# Side-chain changes in a minibinder for phosphoribosylanthranilate isomerase

The starting design is an 82-residue helical minibinder that sits mainly against the loops of N-(5'-phosphoribosyl)anthranilate isomerase from Flavobacteriales. No experiment stands behind these structures or binding outcomes; all are predictions.

Target sequence: MKLKICGMKYPENILEVSTLLPDYLGFIFWEKSSRYFDLEIPKIPESIKKVGVFVNATLEEILLKIKKYNLNLVQLHGNESPEFCKELKKSTIKIIKVFSVNDDFNFSALEPFEAVCDYFLFDTKGKLPGGNGITFNWQILEKYHSRKPFFLSGGIGLDDIKNIKKLNLPIYAIDVNSKFEIEAGLKNIELLKSFKNNLQTLNL

Starting design: MTDREFLKKLFDKLGREYGKLHRGNKKSPRFRLEFMNGSSFEGNGNESDMKKLRKELKKAYPDNKDDIDELMELFYIDAQLG

Backbone model:
């Protein structure tokens, strides 16, 4: 199971997090985000793939960021259409398309995206922030029958590892962000070390 | 300053206060937002409080309902990104 750490903001912190050798680092290029990235990416190991995260950005803006930051992937976290994904795919960049998943999610909504995206990301946090004591039932993802690899996301923390293991889902990668922060965009290295060690200990 | 410009600044403040509540603040402190008409909103950053905030904003700024819906959606997207 691969690890993605999203919402990197500060160059020194990027270097610290890179020592953990995650498979992916995410950089948010949405100006309204508390985790908006507009600095330089320091030199990091080539094994770590760079993901640019966008919300309803123009094709021109995405292509500029790909070139400026030498991005390996683009994550589309807005309402981007299959047609938009098709146009972006002409640049040969790998595309992650995000879907917000709840108990009533219609998996047929993925069909138009199958041919124009390389990965899906299922954000299980829902639309509203901080749901009070309601745990999303990841078992709904058993209805996903495509071979397309997916990232599991949505407020994943240390306490979720055992529950993820129990699901026995074909998860390609786990995506983490805010539960591992000191503040928005500043990752707590010790929490991330614990998470990675626990994933390895539980054979994830 | 237009009501739209004020609302944008208010949501910037909401984003900062929401982050403090969810990242490392072990107490459940209430955030407080002051509207231009002198009224205010207090909440703990939960789903119920955000729905109530949306209603209170539309009551205070009835000509900006679309702006409030837009800004609230942007806030939710940023929260989901985290």
């Amino acid at each position: 199971m691969k690890l993605k750490i999203c919402g990197m903001k500060y160059p020194e912190n990027i270097l610290e997090v890179s020592t953990l050798l995650p498979d992916y680092l995410g950089f948010i290029f949405w100006e309204k985000s508390s985790r908006y990235f507009d600095l330089e990416i320091p030199k990091i190991p080539e094994s770590i793939k760079k993901v640019g995260v966008f919300v309803n950005a123009t094709l021109e803006e995405i292509l500029l960021k790909i070139k400026k930051y030498n991005l390996n992937l683009v994550q589309l976290h807005g309402n981007e259409s299959p047609e938009f994904c098709k146009e972006l795919k002409k640049s040969t960049i790998k595309i992650i398309k995000v879907f917000s998943v709840n108990d009533d999610f219609n998996f047929s909504a993925l069909e138009p995206f199958e041919a124009v995206c390389d990965y899906f990301l299922f954000d299980t946090k829902g639309k509203l922030p901080g749901g009070n004591g309601i745990t999303f039932n990841w078992q709904i993802l058993e209805k996903y029958h495509s071979r397309k690899p997916f990232f599991l996301s949505g407020g994943i923390g240390l306490d979720d590892i055992k529950n993820i293991k129990k699901l026995n889902l074909p998860i390609y990668a786990i995506d983490v962000n805010s539960k591992f922060e000191i503040e928005a965009g500043l990752k707590n290295i010790e929490l991330l070390k614990s998470f990675k060690n626990n994933l390895q200990t539980l054979n994830l | 300053m237009t009501d739209r410009e004020f609302l944008k600044k208010l949501f910037d403040k909401l984003g900062r206060e929401y982050g403090k509540l969810h990242r490392g603040n072990k107490k459940s402190p209430r955030f407080r937002l002051e509207f231009m008409n002198g009224s205010s909103f207090e909440g703990n950053g939960n789903e119920s409080d955000m729905k109530k905030l949306r209603k209170e904003l539309k009551k205070a700024y009835p000509d900006n309902k679309d702006d409030i819906d837009e800004l609230m959606e942007l806030f939710y997207i940023d929260a989901q990104l985290g």

Residues belong to the binder unless marked as the target's. Helix 3 supplies most of the interface. Leu74 and Ile77 rest against target Trp30, Tyr76 lies along target Lys127 and Leu128, and Asp78 hydrogen-bonds to target Ser33 and Ser34. Leu81 nestles among target Ile28, Trp30, Val55 and His77, and the terminal Gly82 bonds through its backbone to target Ser178. From helix 1, Arg23 reaches target Glu181 and Glu183.

Each mutant is made from, and compared with, the working design: the best sequence so far.

## Mutant 1

As long as p.Arg23Leu/p.Gln80Asp is included, the binder is expected to underperform the working design. Leu23 removes a positive charge beside target Glu181 and Glu183, while Asp80 shortens a side chain that hydrogen-bonds to the backbone of target Gly126. Either could matter, but the mutant cannot be placed reliably. The starting design stays.

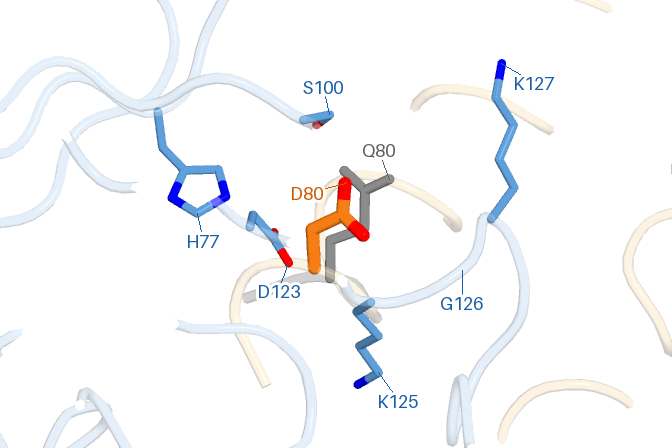
The p.Gln80Asp change near target Ser100, Asp123 and Gly126, with the old side chain gray, the new one orange and target residues blue. The close-ups each come from a single predicted structure, whose polar contacts are dashed; the description keeps to bonds found in a majority of the models.

## Mutant 2

The p.Tyr18Trp/p.Asp78Thr mutant probably binds less strongly, according to the prediction. Tyr18, in helix 1, only grazes target Pro129, whereas Asp78 offers a carboxylate to target Ser33 and Ser34. Neutral, branched threonine may be a poor substitute, although no dependable model shows this. Neither change is kept.

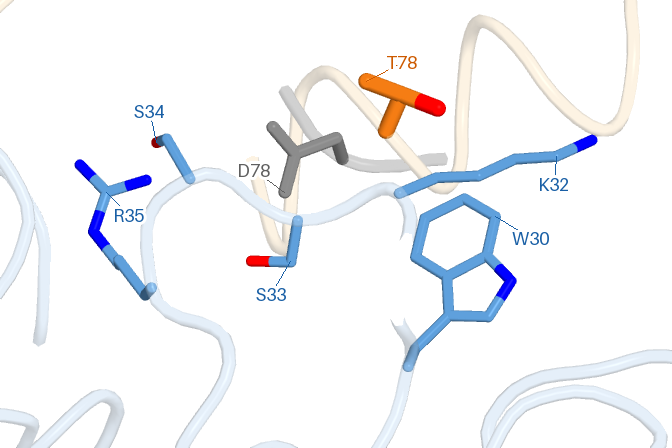
The p.Asp78Thr change beside target Ser33, Ser34 and Arg35.

## Mutant 3

The p.Met50Phe/p.Leu74Trp mutant shows greatly improved predicted binding. In helix 2, Met50 has no steady partner, but Phe50 rests against target Pro129. Trp74 keeps leucine's contacts with target Trp30 and Lys32. Added aromatic surface plausibly outweighs the lost salt bridge between Glu73 and target Lys127, though the credit cannot be divided. Both changes enter the working design.

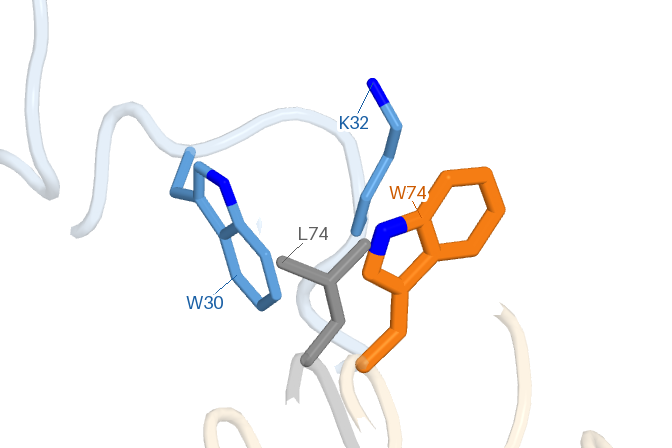
The p.Leu74Trp change beside target Trp30 and Lys32.

## Mutant 4

The computed effect of p.Trp74Ala/p.Ile77Arg/p.Asp78Pro on binding is severely detrimental. No trustworthy arrangement emerges, so the reasons are inferred. Alanine removes bulk beside target Trp30, and arginine brings charge to the nonpolar patch of target Trp30 and Val55. Proline gives up the carboxylate facing target Ser33 and Ser34 and may distort helix 3. The mutant is discarded.

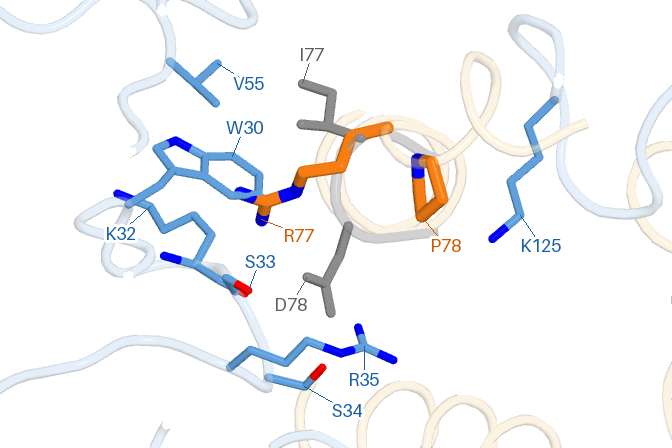
The p.Ile77Arg/p.Asp78Pro changes, laid onto the earlier design's pose, near target Trp30, Ser33, Ser34 and Val55.

## Mutant 5

The binder with p.Gly45Phe/p.Trp74Asp/p.Gln80Lys is predicted to outbind the working design. Asp74 still lies against target Trp30 and Lys32 and adds a salt bridge to that lysine, as does Glu70. Lys80 keeps the hydrogen bond that Gln80 makes to target Ser100 in the working design. Loop residue 45 only skims target Pro129 and its neighbors, before and after.

Elsewhere, Phe50 moves from target Pro129 to target Leu128, while Glu47 and Phe75 lose packing contacts. Charge pairing may explain the gain, but no change is isolated. All three carry forward.

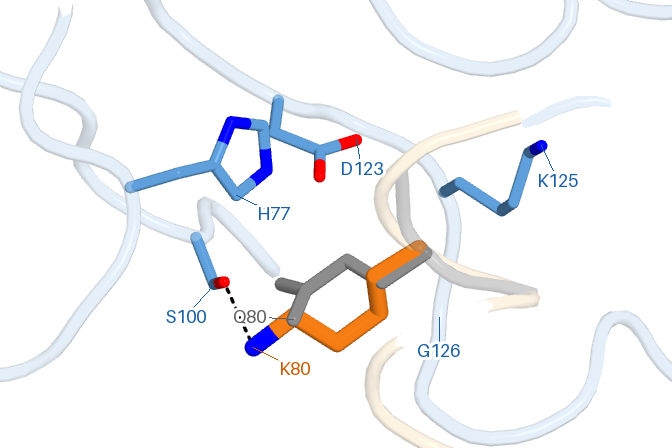
The p.Gln80Lys change near target Ser100, Asp123 and Lys125.

## Mutant 6

For p.Phe6Tyr, predicted affinity stays about level with the working design. Neither ring at this helix 1 position makes lasting contact with the target, so the added hydroxyl presumably has little to offer. Arg23 loses a hydrogen bond to the backbone of target Glu181 at no evident cost. Phe6 stays.

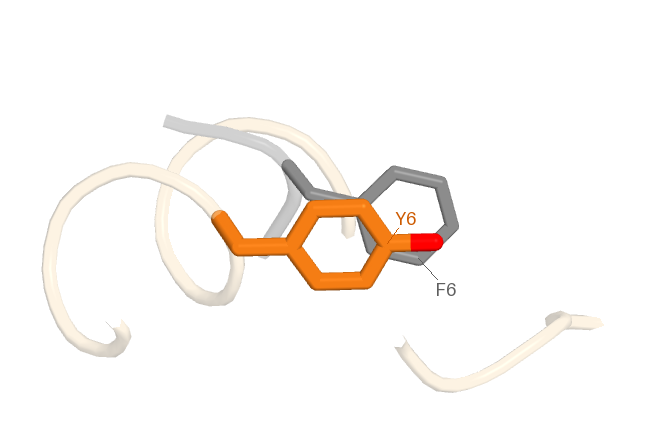
The p.Phe6Tyr change, with no target residue close enough to draw.

## Mutant 7

With p.Phe50Val included, the binder is expected to fall far short of the working design. Phe50 leans on target Leu128, whereas valine finds no steady contact, and Arg23 also lets go of target Glu181. This single change suggests that position 50 needs a large side chain to reach the target loop. Phe50 is retained.

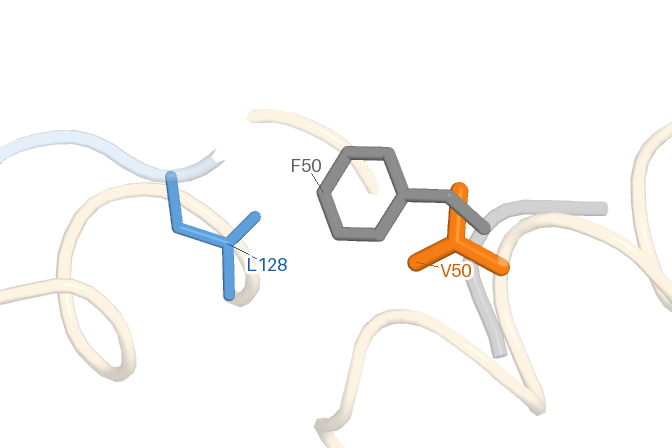
The p.Phe50Val change beside target Leu128.

## Mutant 8

The p.Tyr76Asp/p.Gly82Arg mutant is predicted to bind far less strongly. Asp76 still touches target Lys127 but loses the ring's contact with target Leu128. Arg82 keeps backbone bonding to target Ser178, yet puts a positive charge against target Lys125, where glycine makes a hydrogen bond. Lost packing and repulsion may both contribute, and neither change is kept.

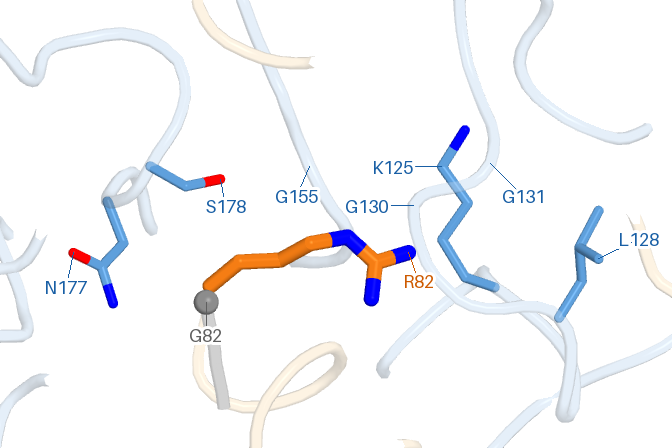
The p.Gly82Arg change near target Lys125, Asn177 and Ser178.

## Mutant 9

The p.His22Glu mutant shows improved binding in the prediction. His22, in helix 1, hydrogen-bonds to target Ser178 and rests against target Ser178 and Lys179. Glutamate keeps the hydrogen bond and trades the packing for a salt bridge with target Lys125. That pairing is the likely source of the gain, and Glu22 joins the working design.

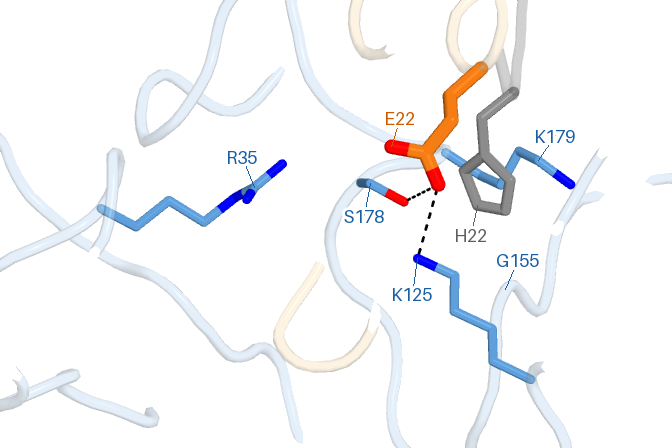
The p.His22Glu change near target Lys125, Ser178 and Lys179.

## Mutant 10

The modelled effect of p.Asp74Phe/p.Asp78Leu/p.Leu81Ala on binding is strongly detrimental. Nonpolar side chains replace the carboxylates serving target Lys32, Ser33 and Ser34, and alanine probably underfills the space among target Ile28, Trp30, Val55 and His77. Without a reliable placement, these remain inferences. The working design stands.

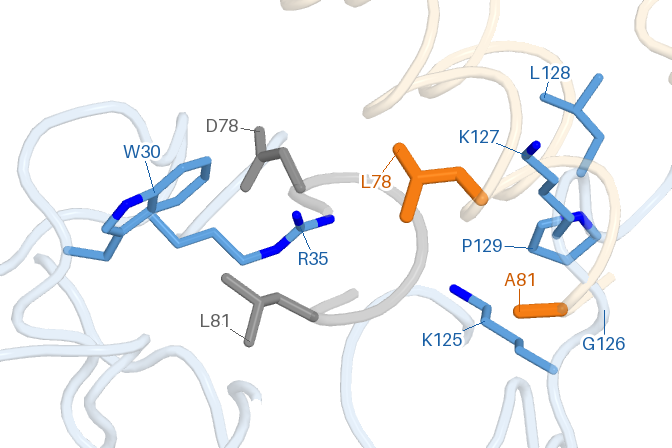
The p.Asp78Leu/p.Leu81Ala changes, laid onto the earlier design's pose, with target Trp30, Arg35 and Lys125.

## Mutant 11

The binder with p.Tyr18Leu/p.Asp74Lys/p.Asp78Phe is predicted to underperform the working design by a wide margin. Its position on the target is uncertain. Leucine lacks the ring and hydroxyl of Tyr18, which now lies against target Pro129 and hydrogen-bonds to its backbone. Lys74 could repel target Lys32, and the Phe78 ring cannot replace aspartate's hydrogen bonds to the target serines. None carries forward.

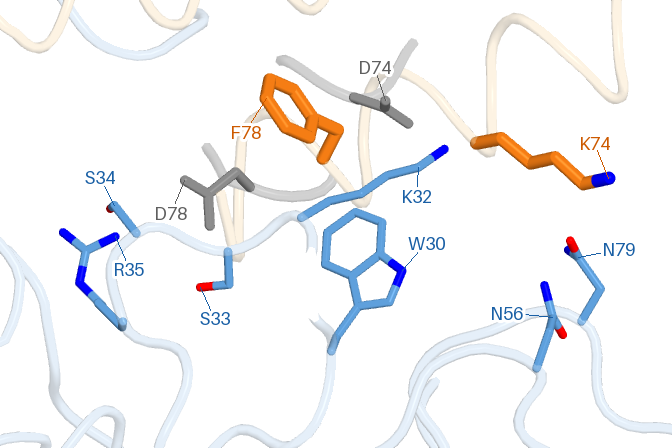
The p.Asp74Lys/p.Asp78Phe changes near target Trp30, Lys32, Ser33 and Ser34.

## Mutant 12

For p.Asn46Tyr/p.Tyr76Asp/p.Lys80Tyr, predicted affinity is diminished versus the working design. Loop residue Tyr46 turns a glancing contact with target Asn132 into packing, but Asp76 loses target Lys127, this time keeping target Leu128. Tyr80 lies against target Gly126 and Lys127, giving up lysine's hydrogen bonds to target Ser100 and the target Lys125 backbone. The new packing apparently fails to cover the losses, and the mutant is dropped.

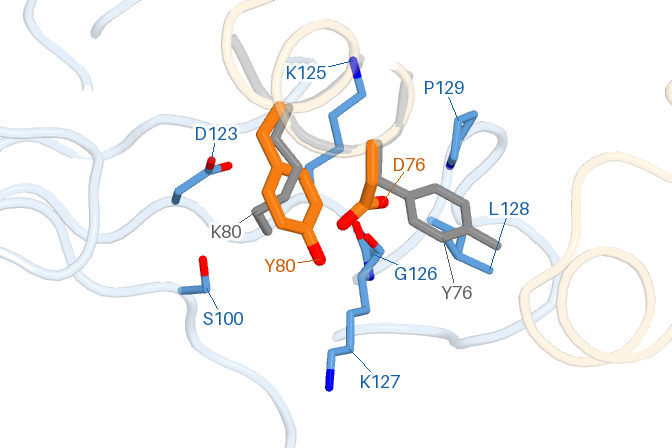
The p.Tyr76Asp/p.Lys80Tyr changes near target Ser100, Gly126, Lys127 and Leu128.

## Mutant 13

As long as it carries p.Leu21Met/p.Glu22Gln/p.Phe75Ile, the binder is expected to trail far behind the working design. Met21, in helix 1, makes fuller contact with target Gly130. Neutral Gln22, however, loses the salt bridge to target Lys125 and hydrogen-bonds to target Arg35, while Ile75, in helix 3, loses target Leu128. Arg23 also leaves target Ile182 and sits near the like charge of target Arg35. The penalty may be shared, and no change is kept.

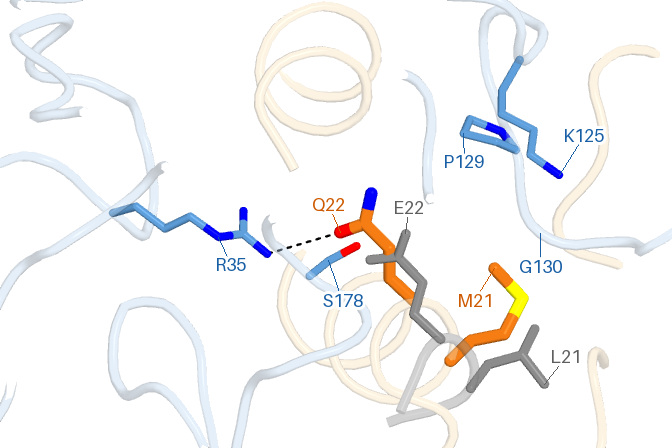
The p.Leu21Met/p.Glu22Gln changes near target Arg35, Lys125, Gly130 and Ser178.

## Mutant 14

The predicted effect of p.Leu21Ile/p.Arg23Met/p.Asp78Glu on binding is highly unfavorable. Glu78 preserves aspartate's contacts and even adds a salt bridge to target Arg35. Yet Ile21 loses a faint contact with target Gly130, and Met23 abandons arginine's hold on target Glu181, Ile182 and Glu183. The binder shifts, costing Tyr18 its packing and Glu22 its polar contacts. A local gain seems unable to offset the loosening of helix 1, so the working design remains.

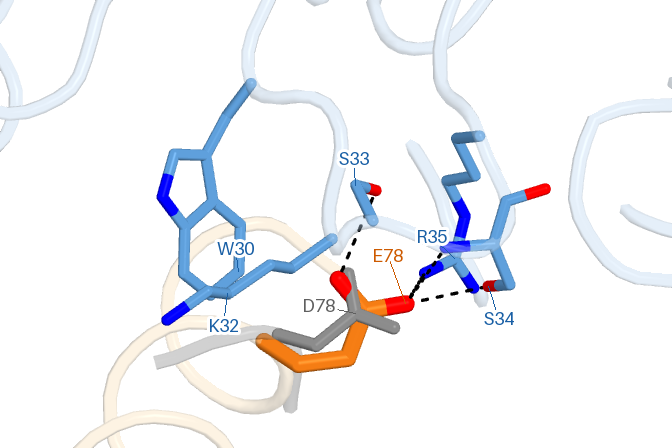
The p.Asp78Glu change beside target Ser33, Ser34 and Arg35.

## Mutant 15

The p.Glu22His/p.Ile77Phe/p.Gly82Gln mutant is computed to bind far less strongly. His22 undoes the charge pairing with target Lys125. Phe77 may crowd target Trp30 and Val55, and Gln82 may hinder the backbone's approach to target Ser178, but no credible complex is available to confirm either. The changes are rejected.

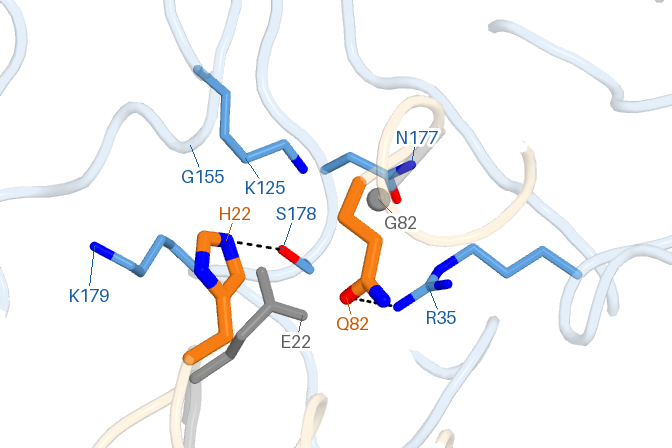
The p.Glu22His/p.Gly82Gln changes near target Lys125, Ser178 and Lys179.

## The final design

Mutant 9 is the best overall, differing from the start by p.His22Glu/p.Gly45Phe/p.Met50Phe/p.Leu74Asp/p.Gln80Lys. Its predicted binding is far better than the starting design's, and its interface is modelled with confidence.

Final sequence: MTDREFLKKLFDKLGREYGKLERGNKKSPRFRLEFMNGSSFEGNFNESDFKKLRKELKKAYPDNKDDIDELMEDFYIDAKLG

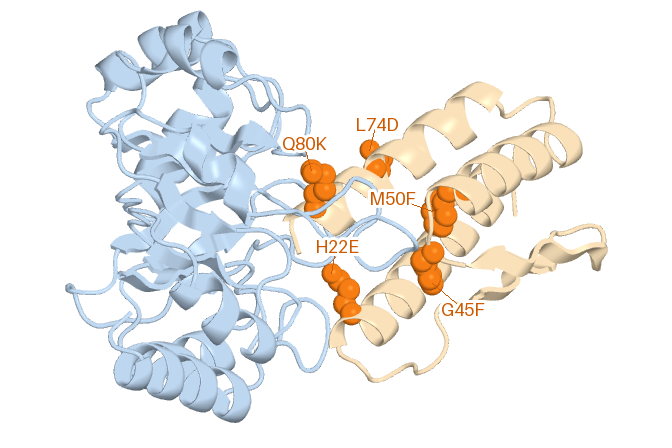
The final complex, with the target pale blue, the binder pale orange and side chains that differ from the start as orange spheres.

## What the target wants from a binder

The predictions most clearly favor phenylalanine at position 50, against target Leu128, and glutamate at 22, paired with target Lys125. Each is supported by a single change.

The other preferences rest on contacts and combined changes. Along helix 3, the predictions favor aliphatic Ile77 and Leu81 against target Trp30 and Val55, aromatic rings at 75 and 76 against target Leu128, and Asp78 facing target Ser33 and Ser34. Position 74 accommodates leucine or tryptophan, but the best design uses aspartate opposite target Lys32, along with Lys80 as a hydrogen-bond donor to target Ser100. Tyr18 and Arg23 extend the interface along helix 1, and a small Gly82 completes it.

The predictions disfavor shrinking position 50, and they rank poorly the combinations that remove the carboxylate at 78, replace Arg23 with a nonpolar residue, strip the rings from 75 or 76, enlarge Gly82, or put positive charge at 74.